The target is 5-carboxymethyl-2-hydroxymuconate isomerase from Microbulbifer, or possibly one domain of it. The binder is an antibody Fv.

Target sequence: MPHCVIHCPSVFIKEVDISALMTAVYHAAESSGLFKQGDIKVRIMPTEYYLVGHTSAVFAHLECSLLSGRTLEQRQNLSQLLTKAMCESLPGVETLSVEVREIVKSAYCNREALEVTDK

Starting design: VH: QVQLQQSGPGLVKPSQTLSLTCGISGDSVSSTDSAWNWLRQSPSRGLEWLGRTYYLRKWRNDYAVSMKSRITINPDTSRNQFSLQLNSVTPEDTAVYYCARAYDFLGDGQHDILDVWGRGTLVTVSS VL: QSVLTQPPSASGTPGQRVTISCSGSSSLIEDGEVNWYQQVPGKPPKLLIYYDIRRFSGVSDRFSGSKSGTSASLAISGLQSEDEADYYCEAYEVELSALVFGGGTKLTVL

Modelled complex:
Amino acid sequence: MPHCVIHCPSVFIKEVDISALMTAVYHAAESSGLFKQGDIKVRIMPTEYYLVGHTSAVFAHLECSLLSGRTLEQRQNLSQLLTKAMCESLPGVETLSVEVREIVKSAYCNREALEVTDK
Amino acid sequence: QVQLQQSGPGLVKPSQTLSLTCGISGDSVSSTDSAWNWLRQSPSRGLEWLGRTYYLRKWRNDYAVSMKSRITINPDTSRNQFSLQLNSVTPEDTAVYYCARAYDFLGDGQHDILDVWGRGTLVTVSS
Amino acid sequence: QSVLTQPPSASGTPGQRVTISCSGSSSLIEDGEVNWYQQVPGKPPKLLIYYDIRRFSGVSDRFSGSKSGTSASLAISGLQSEDEADYYCEAYEVELSALVFGGGTKLTVL
Repeated sequence: MPHCVIHCPSVFIKEVDISALMTAVYHAAESSGLFKQGDIKVRIMPTEYYLVGHTSAVFAHLECSLLSGRTLEQRQNLSQLLTKAMCESLPGVETLSVEVREIVKSAYCNREALEVTDK
Repeated sequence: QVQLQQSGPGLVKPSQTLSLTCGISGDSVSSTDSAWNWLRQSPSRGLEWLGRTYYLRKWRNDYAVSMKSRITINPDTSRNQFSLQLNSVTPEDTAVYYCARAYDFLGDGQHDILDVWGRGTLVTVSS
Repeated sequence: QSVLTQPPSASGTPGQRVTISCSGSSSLIEDGEVNWYQQVPGKPPKLLIYYDIRRFSGVSDRFSGSKSGTSASLAISGLQSEDEADYYCEAYEVELSALVFGGGTKLTVL
């Protein structure tokens, strides 16, 4: 954790420097000071079919999932850092949003936690 | 196997500085997966967390509110250890002092689990 | 400062099931995670349960954790004489970046 998932129109694959966008999001998450460098995951989820209202106007939405244990202020700062990076990378996208979501730690598992528990 | 070895004097006079050291084997004090804690235990206060040091993009310290004015915890990367300094001690600081590792098992930068403990050092504050 | 409250003592006979409670604020328990430690006299604390319900490596399945609202519980089934120890709950206070321990429960096996 965290997982930073960028939802956007599939046309962005050809029109946007996707590598630069993902790198900007990575550095924004890193600059929050909340995460280890190796733990930050960023990916693109291109969408073929969508509406913004009742139109086909372009959009971008970043879904950042992290584990519980951070203050509201820390999560607000993270959302602002991520939104700034998204806006700078996508200057022509007016419909742009970021959500920071908490996952309950006791319900979360990974490979390392499974190895510690199952021995 | 991660192991912690405590050292330091067992007797300290009032108003002096209590100093303890915790040596680490099987892990690095600079590991981003670990945080290095000091705790103490006495009959009157029970088990009490004092503070920690850890590396997450930079060296960080968190201290118990009751201790902030008197406590310093420092890493020593060259010796792979970390220290406790507690200034201006009184007899109420008499306790068994523990060092302990907190580990980040979920890989999220939160070192939540005190999974390895030192053996403890009794420190008596007395004239 | 936030407080975790445990009963000062508990007792049982061999083979029984005993529970040890830990209560506190919603931010420490309901919205947070509770860890449990065992301390045998003369030894340092030892991790038993982490993140409310997970047994640490090498811990007997006779130990289990649970949580409901602002109360967490450690249960010990099939009580044995070696279970006689002090038991501590612990949680993280997010706003202060601080670990908080309960006062401890002395378990006596009769």

The site is mostly loops and helices, with charged residues such as K36, R70 and E112 alongside the nonpolar L67 and V116. Binder residues carry H: or L: for the heavy or light chain, and target residues have no prefix. Numbering runs sequentially along each chain rather than following an antibody scheme.

All structures and effects here are computed predictions, with no experiment behind them. Each variant is built on and compared with the reference, the best design so far.

Q: What does H:G107N/L:Y50W do?

A: It is expected to enhance affinity, and becomes the reference. In CDR-H3, H:N107 keeps glycine's backbone hydrogen bond to M1 and adds bonds to K36 and E112, its neutral amide suiting both charges. Framework residue L:W50 trades a hydrogen bond to T117 for packing against A113 and V116. Either edit could be responsible.

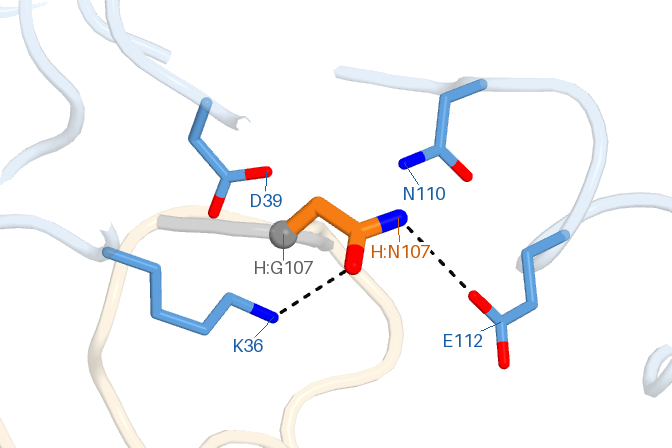
H:G107N near K36, N110 and E112, with the old side chain gray, the new one orange and target residues blue. Dashes in these pictures mark polar contacts in a single prediction; a bond that most other predictions lack is treated as absent in the text.

Q: How does H:G109K/L:S57F fare?

A: This variant is predicted to bind much more weakly. H:K109 forms a salt bridge with D39, but H:D104 loses its own with K36, so the lysine may disturb the charge network. In CDR-L2, L:F57 merely repeats serine's contacts with V116.

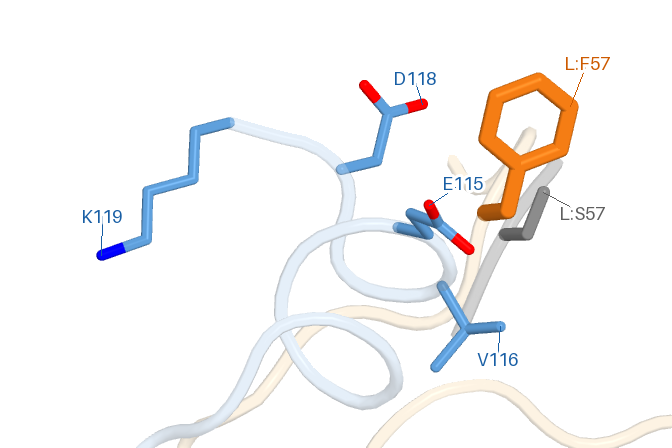
L:S57F beside V116 and K119.

Q: What about H:R60Q/H:Y103A?

A: Weaker binding is predicted. CDR-H2 loses the hydrogen bond from H:R60 to the G33 backbone, which the shorter glutamine may not reach. H:Y103 only grazed E112, though its ring could also support CDR-H3.

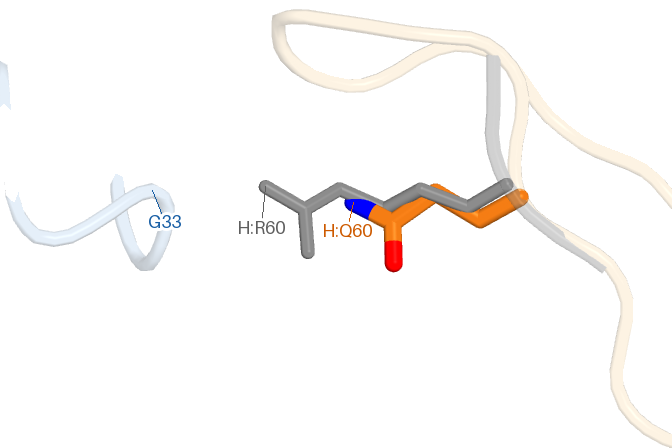
H:R60Q near G33.

Q: What happens with H:D108L/H:G109E?

A: Affinity is expected to fall sharply. H:D108 rested against L67 and held R70 through a salt bridge and a backbone hydrogen bond. Leucine cannot supply that charge, and glutamate may be unwelcome near D39. The variant has no reliably modelled binding position, so both explanations are tentative.

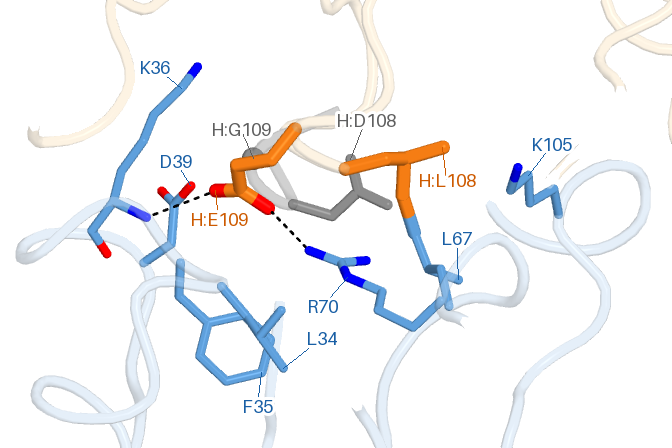
H:D108L/H:G109E with K36, D39, L67 and R70.

Q: How does H:T32S/H:R57Q compare?

A: It is predicted to bind more tightly and takes over as the reference. In CDR-H1, H:S32 lies against K36 as threonine did. In CDR-H2, H:Q57 gives up a salt bridge with E30 but keeps the hydrogen bond to its backbone and adds one to the backbone of F35. An amide, able to both donate and accept, may suit this exposed backbone.

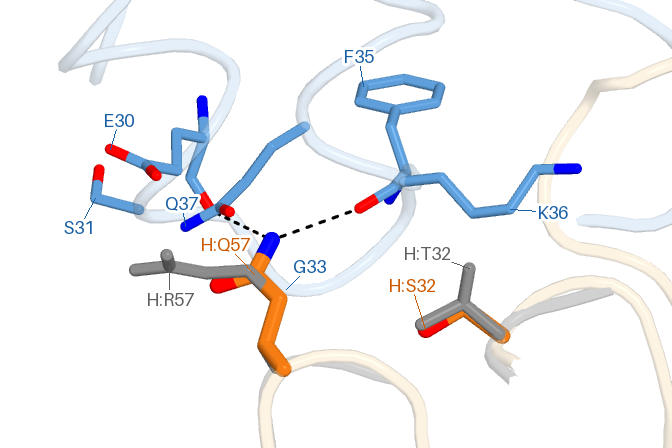
H:T32S/H:R57Q beside E30, F35 and K36.

Q: What follows from H:D33E/H:L56Q?

A: The pair is expected to reduce affinity. H:E33 retains the salt bridge to K36, while H:Q56 exchanges packing on K36 for contact with F35 and hydrogen bonds to the G33 and L34 backbones. Perhaps these bonds do not repay the cost of shedding water, or the longer acid fits less well.

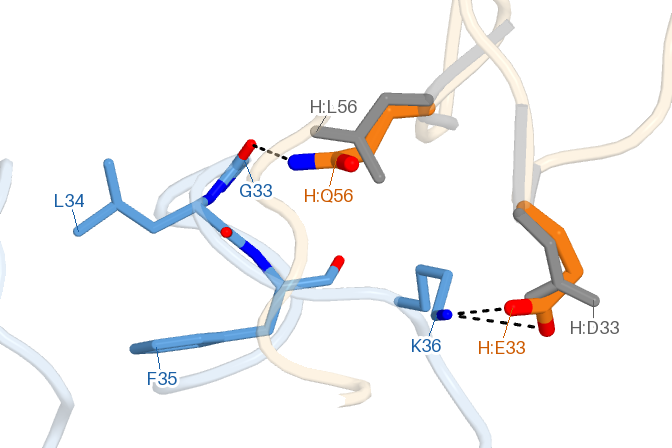
H:D33E/H:L56Q with G33, L34, F35 and K36.

Q: And H:F105I/H:I113G?

A: Tighter binding is predicted, making this the new reference. H:I105 keeps the backbone hydrogen bond to N110 and packs against E112, A113 and V116, where phenylalanine packed only against V116. The branched side chain may fit this helix better. Position H:113 makes no lasting target contact before or after, so any contribution would be indirect.

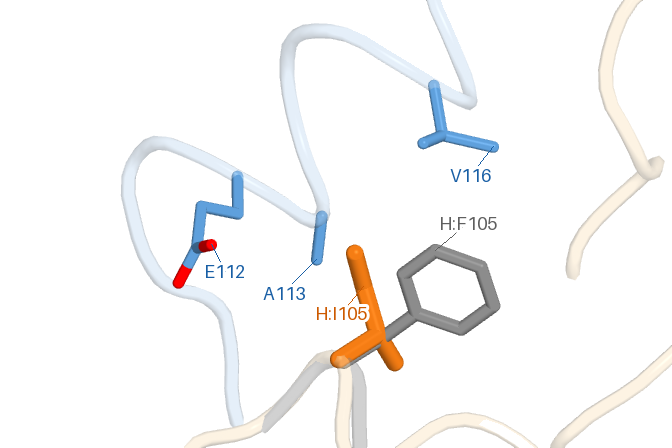
H:F105I against E112, A113 and V116.

Q: What is the effect of H:L106W/H:N107R?

A: The variant is predicted to bind more weakly. Tryptophan extends leucine's packing on L67, K105 and Y108 to C109, N110 and A113, while arginine forms a salt bridge with E112 but sits near the like-charged K36. Crowding or repulsion may outweigh the extra contact.

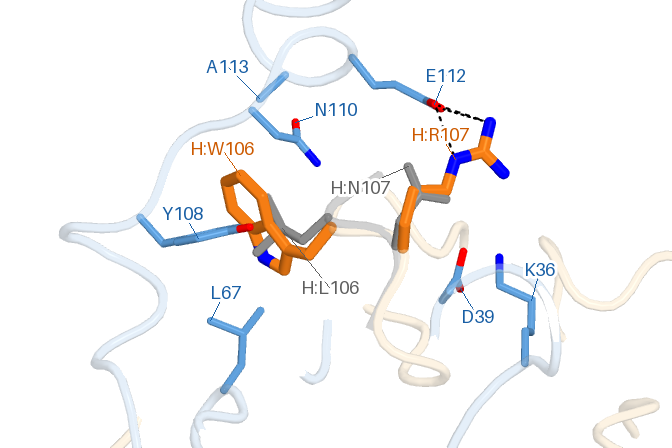
H:L106W/H:N107R among K36, L67, Y108 and E112.

Q: Where does H:L106T/H:D108S lead?

A: To a large predicted loss of affinity. H:T106 still touches Y108 but no longer L67 or K105. H:S108 keeps the backbone hydrogen bond to R70 without the salt bridge. Lost packing and lost charge are both plausible causes.

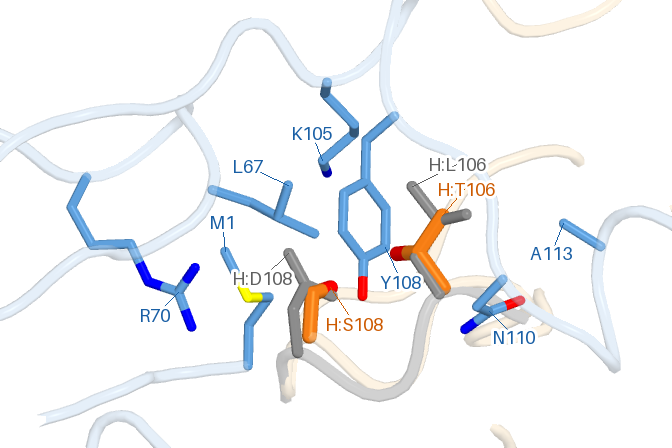
H:L106T/H:D108S with L67, R70, K105 and Y108.

Q: How about L:Y51D/L:E95P?

A: These edits are expected to reduce affinity. In CDR-L2, aspartate still touches S106 but loses tyrosine's packing on K105 and its backbone hydrogen bond to S106. In CDR-L3, proline drops the contact with T71. Both thin out the light chain's share of the interface.

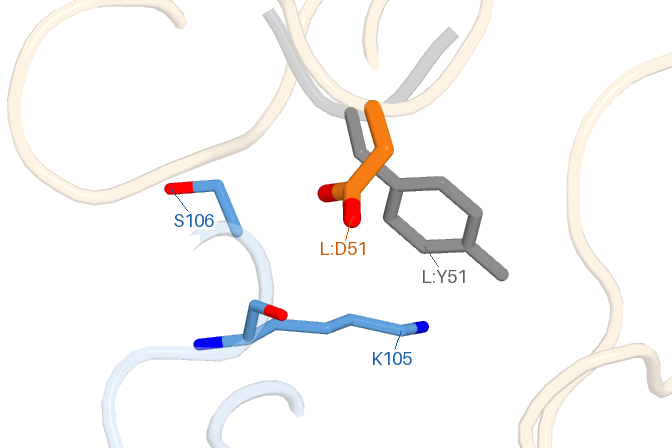
L:Y51D beside K105 and S106.

Q: What comes of H:L56F/L:S57W?

A: Much weaker binding is predicted. H:F56 adds L34 to leucine's contacts with F35 and K36. L:W57 packs against K119 instead of V116, and L:Y51 and L:D52 stop packing on S106. The bulky rings may nudge the binder out of position.

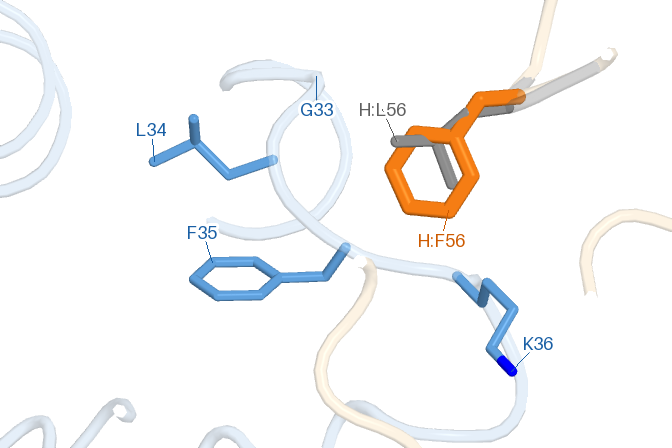
H:L56F next to L34, F35 and K36.

Q: What does H:L106V/H:D108R bring?

A: A steep drop in affinity is expected. Valine retains L67 and Y108 but loses K105 and the backbone bond to N110. Arginine hardly meets R70, whose charge it shares, so that salt bridge disappears. The one between H:D104 and K36 goes too, suggesting wider disruption of CDR-H3.

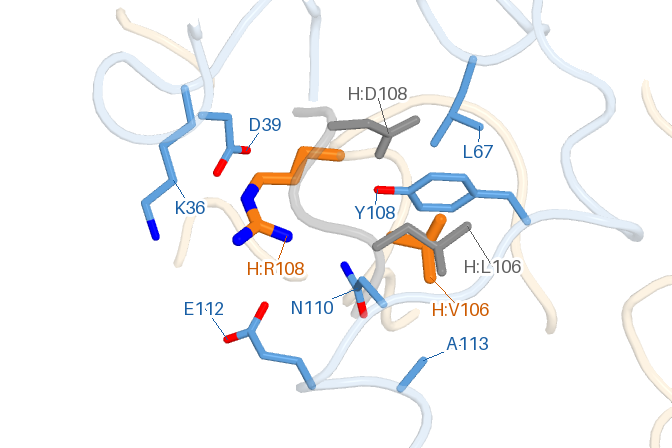
H:L106V/H:D108R with L67, Y108 and N110.

Q: How does H:I105N/H:Q110S perform?

A: It is predicted to bind more weakly. Polar H:N105 touches only A113, giving up E112, V116 and the backbone bond to N110. H:S110 bonds to K105 but abandons glutamine's hydrogen bond to the S68 backbone and its packing on G69 and R70, probably for lack of reach.

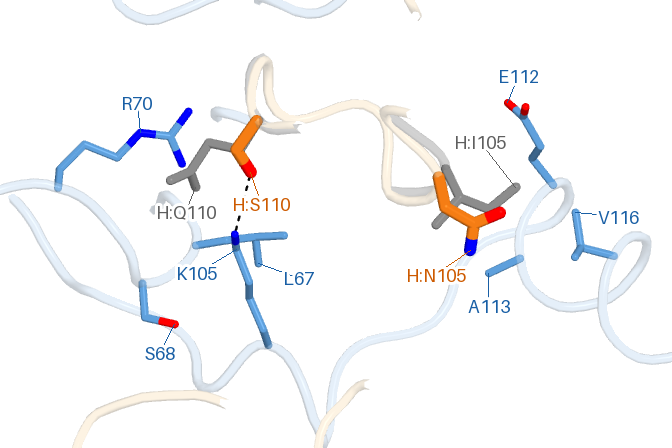
H:I105N/H:Q110S with S68, R70, A113 and V116.

Q: What about H:N107K/L:D52N?

A: Predicted affinity is essentially unchanged, and the reference stays. H:K107 keeps the backbone bond to M1 and forms a salt bridge with E112, but lies near K36, so attraction and repulsion may cancel. L:N52 preserves aspartate's hydrogen bond to S106, with less packing.

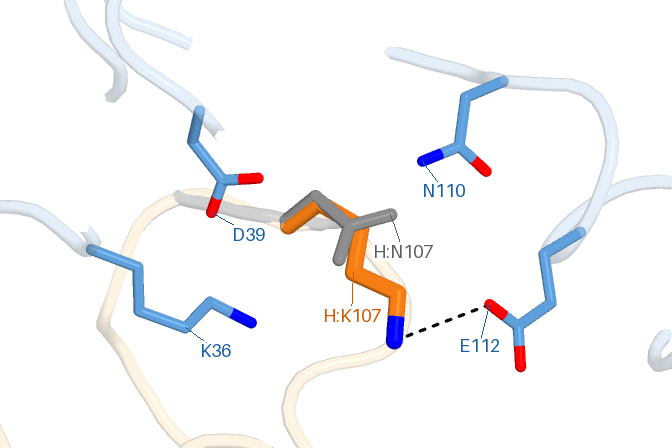
H:N107K near K36 and E112.

Q: What happens with H:L56F/H:N107G?

A: This combination is expected to reduce affinity greatly. Phenylalanine again contacts L34, F35 and K36, while glycine loses the hydrogen bonds to M1, K36 and E112. That fits a useful role for asparagine, but both variants containing H:L56F fare badly, so the ring may share the blame.

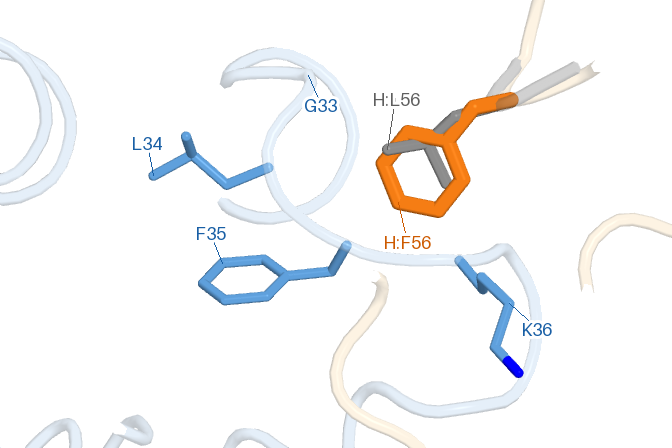
H:L56F with G33, L34, F35 and K36.

Q: How does H:D33T/H:L106T turn out?

A: It is predicted to bind far more weakly. H:T33 cannot form the salt bridge with K36 and only brushes it. H:T106 keeps leucine's partners this time, albeit with less nonpolar surface, while neighboring H:N107 loses its bonds to M1 and E112. The missing charge or a shifted loop could explain the drop.

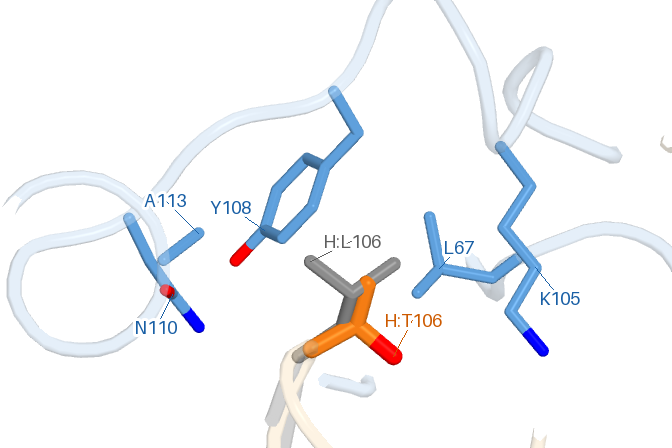
H:L106T against L67, K105 and Y108.

The best design overall carries H:T32S/H:R57Q/H:F105I/H:G107N/H:I113G/L:Y50W. It has a confidently modelled interface and is predicted to bind much more tightly than the starting design.

Final design: VH: QVQLQQSGPGLVKPSQTLSLTCGISGDSVSSSDSAWNWLRQSPSRGLEWLGRTYYLQKWRNDYAVSMKSRITINPDTSRNQFSLQLNSVTPEDTAVYYCARAYDILNDGQHDGLDVWGRGTLVTVSS VL: QSVLTQPPSASGTPGQRVTISCSGSSSLIEDGEVNWYQQVPGKPPKLLIWYDIRRFSGVSDRFSGSKSGTSASLAISGLQSEDEADYYCEAYEVELSALVFGGGTKLTVL

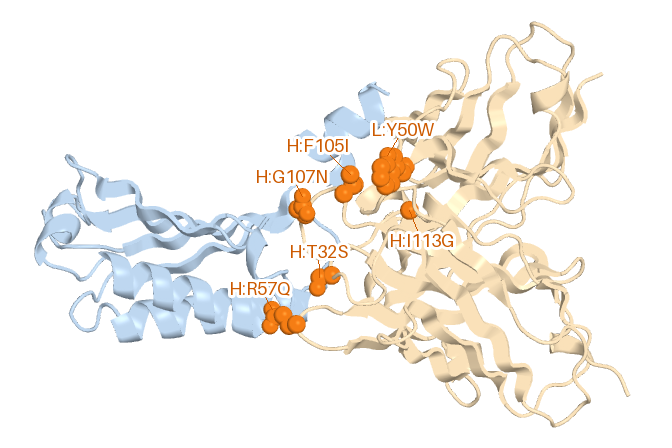
The final complex, with the target pale blue, the binder pale orange and side chains that differ from the start as orange spheres.

What does this target want from a binder? Every edit came with a partner, so individual preferences are inferences, but the predictions favor an interface centered on CDR-H3. That means a branched nonpolar side chain at H:105 against A113 and V116, leucine at H:106 against L67, K105 and Y108, and asparagine at H:107 between K36 and E112, where lysine also seems tolerated. Aspartate at H:108 pairs with R70, and glutamine at H:110 reaches the S68 backbone.

Around this core, the predictions favor aspartate at H:33 for K36, leucine at H:56, and glutamine at H:57 and arginine at H:60 for the backbone from E30 to F35. On the light chain, they favor keeping tyrosine at L:51 against K105 and S106.

They argue against removing the acid at H:33 or H:108, shrinking H:106, putting a charge at H:109, or placing aromatic rings at H:56 or L:57. On this surface, a side chain that matches its site in size and charge appears to matter more than one that simply touches more residues.